Client: What is the target, and where does the binder sit?

Consultant: It is purine nucleoside phosphoramidase, an enzyme of the histidine triad family. The site spans its N-terminal helix and neighbouring loops and strands, mixing hydrophobic and charged side chains.

Client: The target sequence is MSSVFTQIINGKLPADIVHEDDQCIVIKDIHPQAPVHLLVIPRKPLLSLAEADDSDAALLGHLMLVARRVANDAGIGHGFRLIANNGAAAGQTVDHLHFHILGGRRYGEANL

The starting design, an 81-residue minibinder, is EIELTEEEAELIVFYAMYLMRPFYRPFREEFKEFIKKHGGNGTYTESELLEFLKSFDGFEENREEIEKLFKYLARRRAKAQ

Structure prediction before any mutation:
């Protein structure tokens, strides 16, 4: 069974899409935890960052550059967090690699 | 009452679990059992799916958004025809 993110990518479920290319999509999180909360999601259905291998280096680099681009477009390029939750203990609930972009508020080290 | 294909039931359940993620628990084995017990003619009703989902924490907090998904799928089906 494909993930909810694959179903969004295939147009079968709704999302607020802010970026698309041939490698990934970026959507707004439906339960935002900051004034700007975006998800960068590769089309390749890697389960998690831990499941990536060396051949995914170019894809991962692209995702990081897309994160920079969409953060700038959202007006938070001056300050944002990029988070990958790997595994259930770290809060991963969708078995499809995704990066959270959070910004539009002030963060301190105590929020880690 | 809307009747749903297995694919549509799957979409609803997976989207609902995404909506309910603060209360997330593994659900795939329970959903497989739901599929086996229901849909003898290849379809599932809205009432059956809501009853399945009601057994999960977080359902009431997300009920409105889940119900919107049923309407979304109905509109998507109408466009495809």
């Amino acid at each position: 069974m494909s993930s909810v993110f694959t179903q969004i990518i295939n147009g079968k479920l709704p999302a607020d899409i802010v970026h698309e290319d041939d490698q990934c999509i970026v959507i707004k999180d439906i339960h935002p935890q900051a004034p700007v909360h975006l998800l960068v999601i590769p089309r390749k259905p890697l389960l998690s960052l831990a499941e990536a291998d060396d051949s995914d280096a170019a894809l991962l680099g692209h995702l990081m550059l897309v994160a920079r681009r969409v953060a700038n477009d959202a007006g938070i390029g001056h300050g944002f967090r990029l988070i990958a939750n790997n595994g259930a203990a770290a809060g991963q609930t969708v078995d499809h690699l995704h990066f959270h972009i959070l910004g539009g508020r002030r963060y301190g080290e105590a929020n880690l | 009452e809307i009747e749903l294909t297995e694919e549509e039931a799957e979409l609803i359940v997976f989207y609902a679990m995404y909506l309910m993620r603060p209360f997330y628990r593994p659900f795939r084995e329970e959903f497989k059992e739901f599929i086996k017990k229901h849909g003898g003619n290849g379809t599932y009703t809205e009432s059956e799916l809501l009853e399945f989902l009601k057994s999960f924490d977080g359902f009431e907090e997300n009920r409105e958004e889940i119900e919107k998904l049923f309407k979304y799928l109905a509109r998507r089906r109408a466009k495809a025809q």

How do they meet?

Consultant: Every structure and binding outcome here comes from prediction rather than measurement. The binder's first helix runs along target M1, V4, F5, K12, L13 and I30. The following loop reaches target D29, and the fourth helix lies against target L13, P14 and H31. Mutations always refer to the binder, and each trial is compared with the working design, the best so far.

Client: What does E7S+Y18S do?

Consultant: The pair is predicted to be severely damaging. Binder E7 forms a salt bridge with target K12, and Y18 nestles among target V4, F5, I30 and V94. With serines, no reliable pose emerges. Losing either the charge or the ring could be responsible.

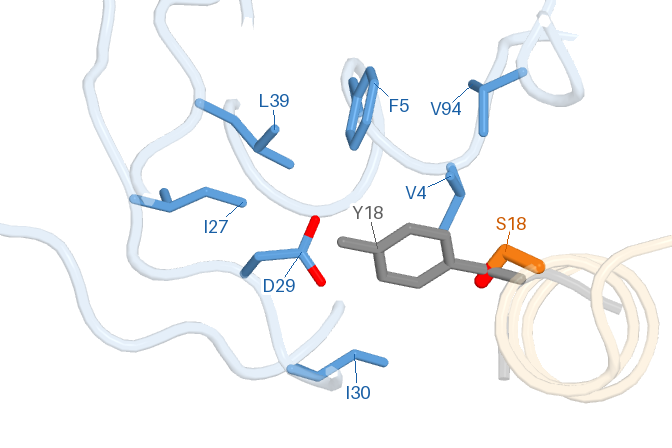
Y18S overlaid on the earlier pose near target V4, F5, I30 and V94, with the old side chain gray, the new one orange and target residues blue. These views use one predicted model apiece and draw its polar contacts as dashes; some don't hold up in repeat predictions, and the text doesn't count them.

Client: And Y18L alone?

Consultant: It underperforms in silico by a wide margin, and the binder's placement becomes uncertain. Leucine is hydrophobic but shorter than tyrosine, so that patch of the target probably needs an aromatic ring's reach and breadth.

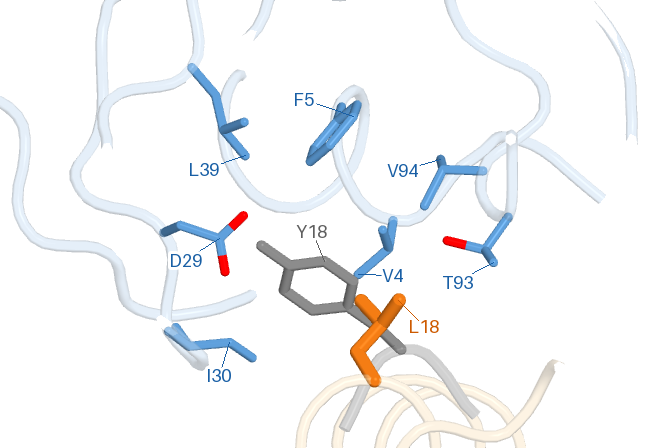
Y18L with target V4, F5, I30 and V94.

Client: How does L19Y fare?

Consultant: It is predicted to be highly deleterious. Binder L19 rests on target I30 and makes a backbone hydrogen bond to H31. The variant has no trustworthy pose, perhaps because tyrosine is too bulky there.

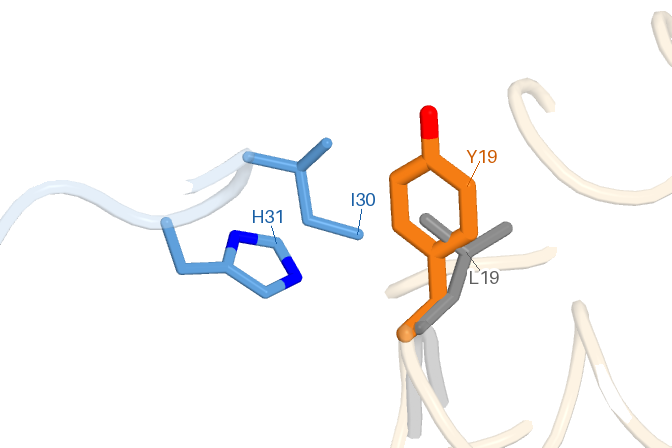
L19Y with target I30 and H31.

Client: What about P22I?

Consultant: It is predicted to be harmful. Binder P22 sits in the loop without a consistent target contact, yet replacing it leaves the pose uncertain. Proline's rigidity may help shape this loop.

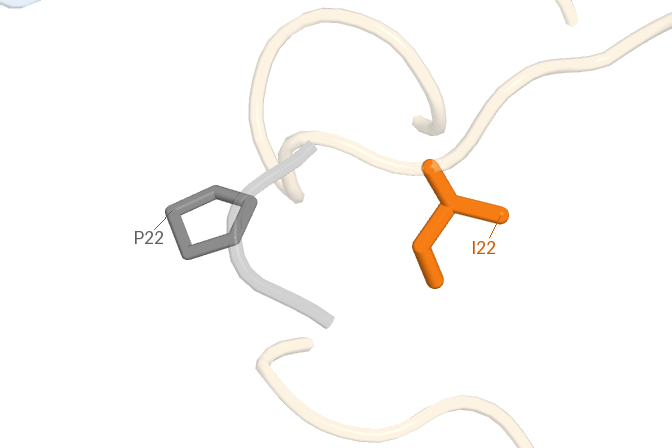
P22I overlaid on the earlier pose, with no target residue close enough to draw.

Client: And L11Y+Y72Q?

Consultant: Together they are predicted to be very damaging. Binder L11 lies against target Q7, K12 and L13, while Y72 covers target L13 and P14. No dependable pose remains. Crowding at 11 or lost hydrophobic cover at 72 could explain it.

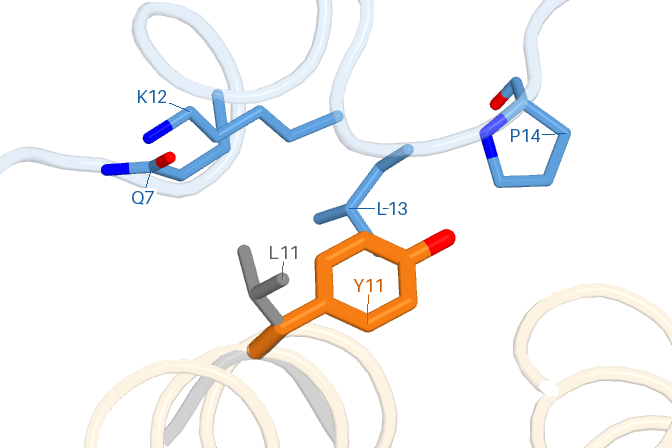
L11Y overlaid on the earlier pose near target Q7, K12, L13 and P14.

Client: What happens with Y18N+R21Q?

Consultant: This variant heavily underperforms in silico and cannot be placed reliably. It gives up both the binder's ring at 18 and R21, which pairs with target D29 and leans on T93. Neutral amides seem poor substitutes for a ring and a charge.

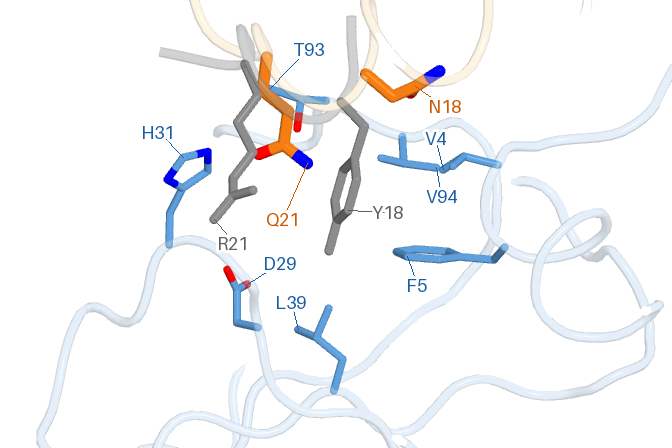
Y18N+R21Q with target V4, F5, D29, T93 and V94.

Client: And R21Q by itself?

Consultant: It is predicted to be deleterious, though less so than the pair, and the pose is again uncertain. Glutamine cannot form a salt bridge with target D29, suggesting that the charge matters.

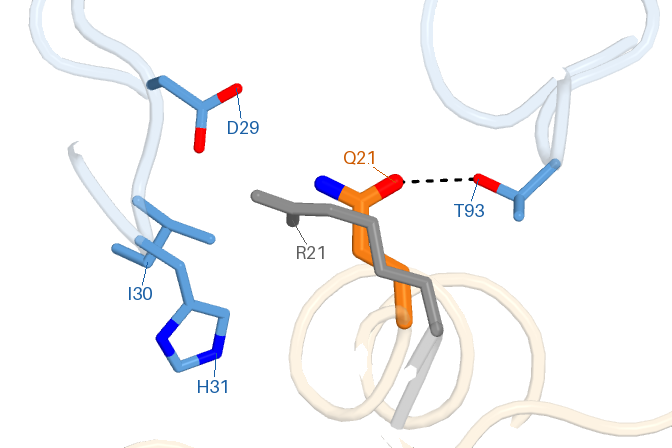
R21Q with target D29, I30, H31 and T93.

Client: What does F14L+F23P do?

Consultant: It strongly outperforms the starting design in silico and becomes the working design. Binder F14 touches target M1, whereas L14 also reaches S3 and V4. Neither residue at 23 engages the target consistently, but binder R28 and F31 now meet target M1, and Y24 shifts from target T93 to A88. Leucine may fit better, or proline may reshape the loop; the credit cannot be divided.

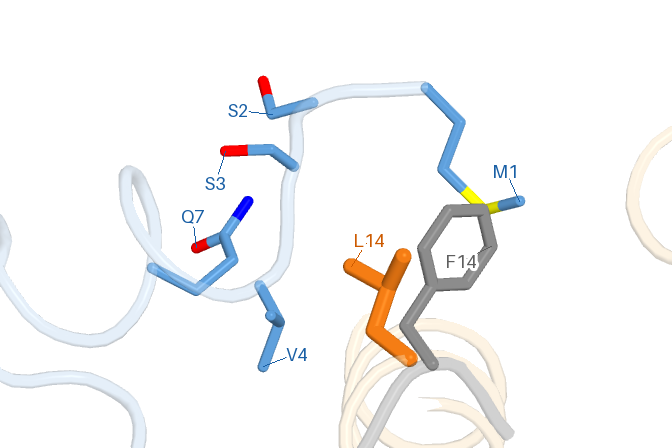
F14L with target M1, S3 and V4.

Client: How about Y15D+L19I?

Consultant: The combination is predicted to be very harmful. Binder Y15 covers target L13 and P14, but D15 keeps only L13, and binder L69 loses both. I19 retains leucine's contacts. A charge beside this hydrophobic surface is a plausible cause, though isoleucine may contribute.

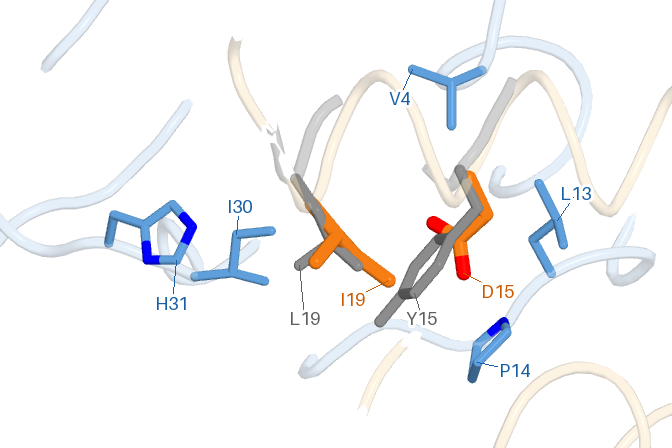
Y15D+L19I with target L13, P14, I30 and H31.

Client: And P22I on the current working design?

Consultant: Here it is predicted to be beneficial, and it is carried forward. Unlike P22, I22 grazes target T93. Binder R25 gains a salt bridge with target D95, P23 meets target T93, and L11 reaches target M1, while R21, Y24 and R28 each give up some packing. The neighbouring P23 may now supply the loop's rigidity, which would explain why the same mutation behaves differently.

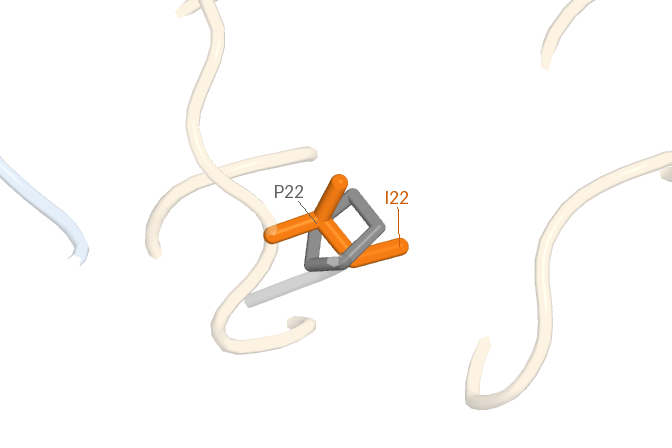
P22I, with no target residue near enough to be shown.

Client: What does Y18L do in this background?

Consultant: It underperforms in silico. Binder L18 keeps target V4 but loses F5, I30 and V94. Although binder Y15 picks up target I30, Y72 loses its hydrogen bond to the backbone of target G11. Leucine again seems too short to span the patch.

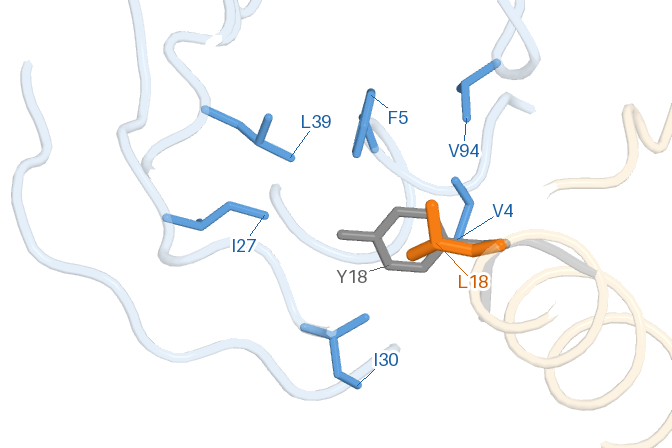
Y18L with target V4, F5, I30 and V94.

Client: And E65K?

Consultant: The charge reversal is predicted to be damaging. Binder E65, in the fourth helix, only brushes target I30, and K65 brushes I30 and H31. Such faint contacts do not explain the result.

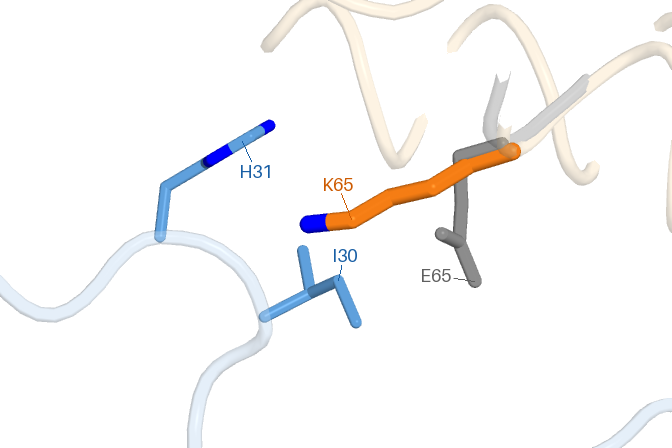
E65K with target I30 and H31.

Client: What about E7Q+Y18A?

Consultant: That pair is predicted to be severely deleterious. The binder's new Q7 merely skims target M1 and K12, with the salt bridge gone, and A18 retains only target V4. Both losses may count, though the other trials make the missing ring a likely contributor.

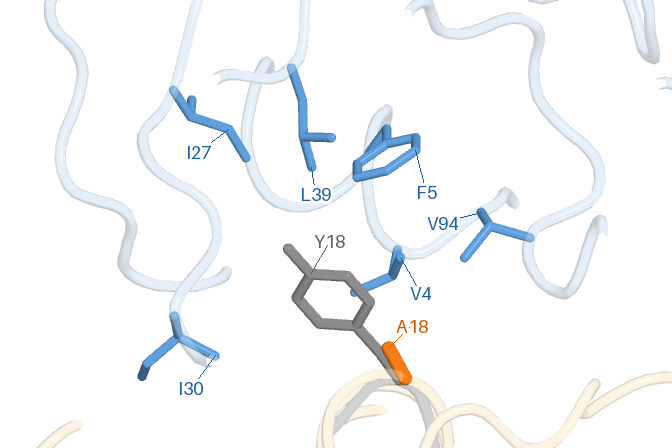
Y18A with target V4, F5, I30 and V94.

Client: How does K32A+Y72W fare?

Consultant: It is predicted to be neutral, so the working design stays. Binder position 32 has no lasting target contact either way. W72 keeps target L13 and P14 and trades the G11 hydrogen bond for contact with K12, apparently an even exchange.

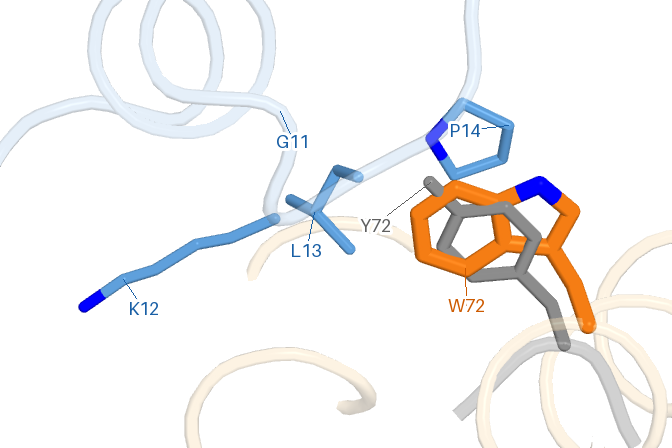
Y72W with target G11, K12, L13 and P14.

Client: And N62M+Y72W?

Consultant: These are predicted to be tolerated, without a gain, and are not kept. Binder M62 rests against target H31 where N62 makes a hydrogen bond, W72 behaves as before, and Y18 loses target I30. The fourth helix seems to have some latitude here.

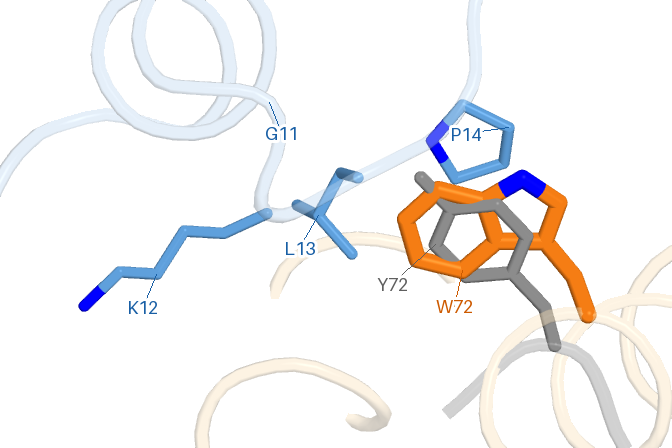
Y72W beside target G11, K12, L13 and P14.

Client: What does L11I+L19I do?

Consultant: It underperforms the working design in silico. Binder I11 holds target Q7 and L13 but loses M1 and K12, while I19 keeps leucine's contacts. The binder's E7 salt bridge and L14's contact with target V4 also disappear. Isoleucine branches close to the backbone, so either mutation might disturb how the helix sits.

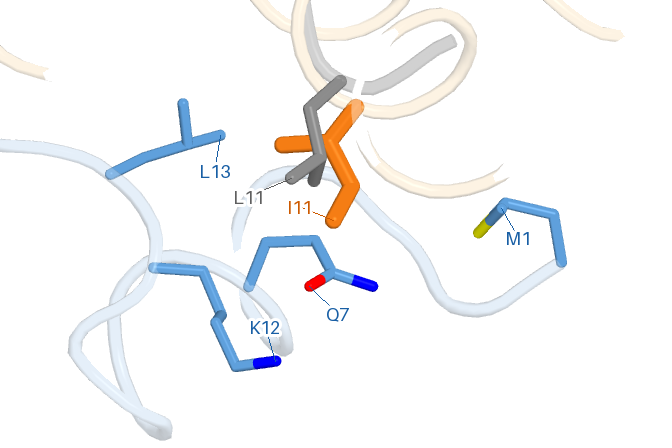
L11I with target M1, Q7, K12 and L13.

Client: And E10W+Y15M?

Consultant: They are predicted to be harmful. Binder W10 touches target M1 just as E10 does, while M15 keeps target L13 but loses P14. Binder R21 gains target H31, but L11 loses target M1 and L69 loses target L13. Removing the ring at 15 may loosen that region, though the mutations are not separated.

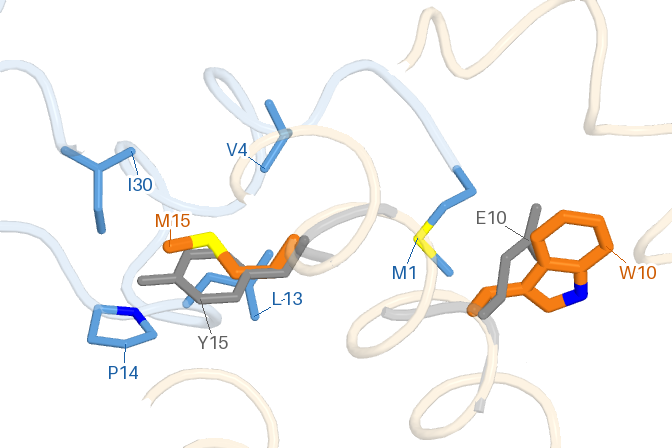
E10W+Y15M with target M1, L13 and P14.

Client: What about M17Q+L19A?

Consultant: The pair is predicted to be advantageous and becomes the working design. Binder M17 has no regular target contact, whereas Q17 hydrogen-bonds to the backbone of target T93. A19 gives up target I30 but keeps the backbone bond to H31, which needs no large side chain. Binder Y24 gains target D95, while L11, Y15 and P23 lose target M1, P14 and T93 respectively. The new bond, reduced bulk or both could be responsible.

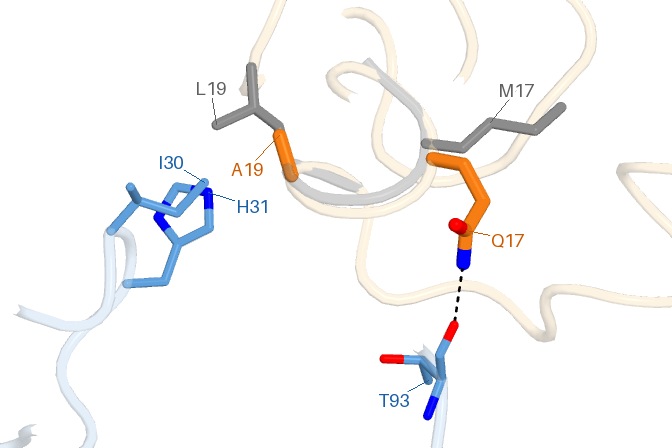
M17Q+L19A with target I30, H31 and T93.

Client: Which design is best overall?

Consultant: The one carrying F14L+M17Q+L19A+P22I+F23P. It far outperforms the start in silico, with a confidently predicted interface.

Its sequence is EIELTEEEAELIVLYAQYAMRIPYRPFREEFKEFIKKHGGNGTYTESELLEFLKSFDGFEENREEIEKLFKYLARRRAKAQ

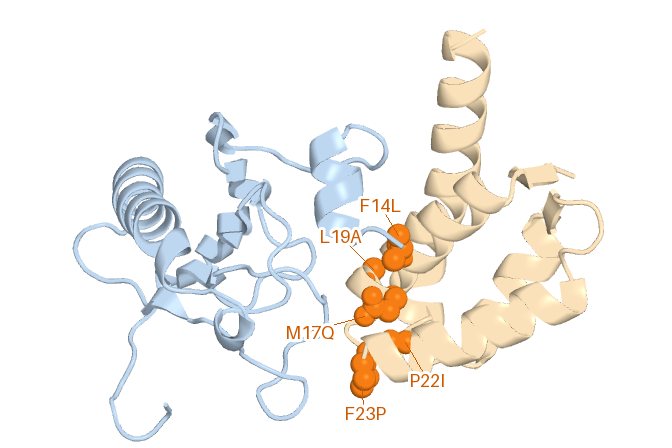
The final complex, with the target pale blue, the binder pale orange and side chains that differ from the start as orange spheres.

Client: So what does this target want from a binder?

Consultant: The predictions favor tyrosine at binder 18, spanning target V4, F5, I30 and V94, and arginine at 21, pairing with target D29. Single mutations support both. Around them, the best design sets L11 and Y15 against target L13, L14 against target M1 and V4, E7 opposite target K12, and R25 opposite target D95.

On evidence from pairs, the predictions also favor glutamine at binder 17 for the target's T93 backbone, and alanine at 19 beside target H31. Either tyrosine or tryptophan at 72 can cover target P14. Isoleucine at 22 is predicted to help only once F14L+F23P is present.

They disfavor smaller residues at binder 18, tyrosine at 19, loss of the charge at 21, and lysine at 65. Replacing E7, L11 or Y15 also looks risky, although each is changed only alongside another mutation.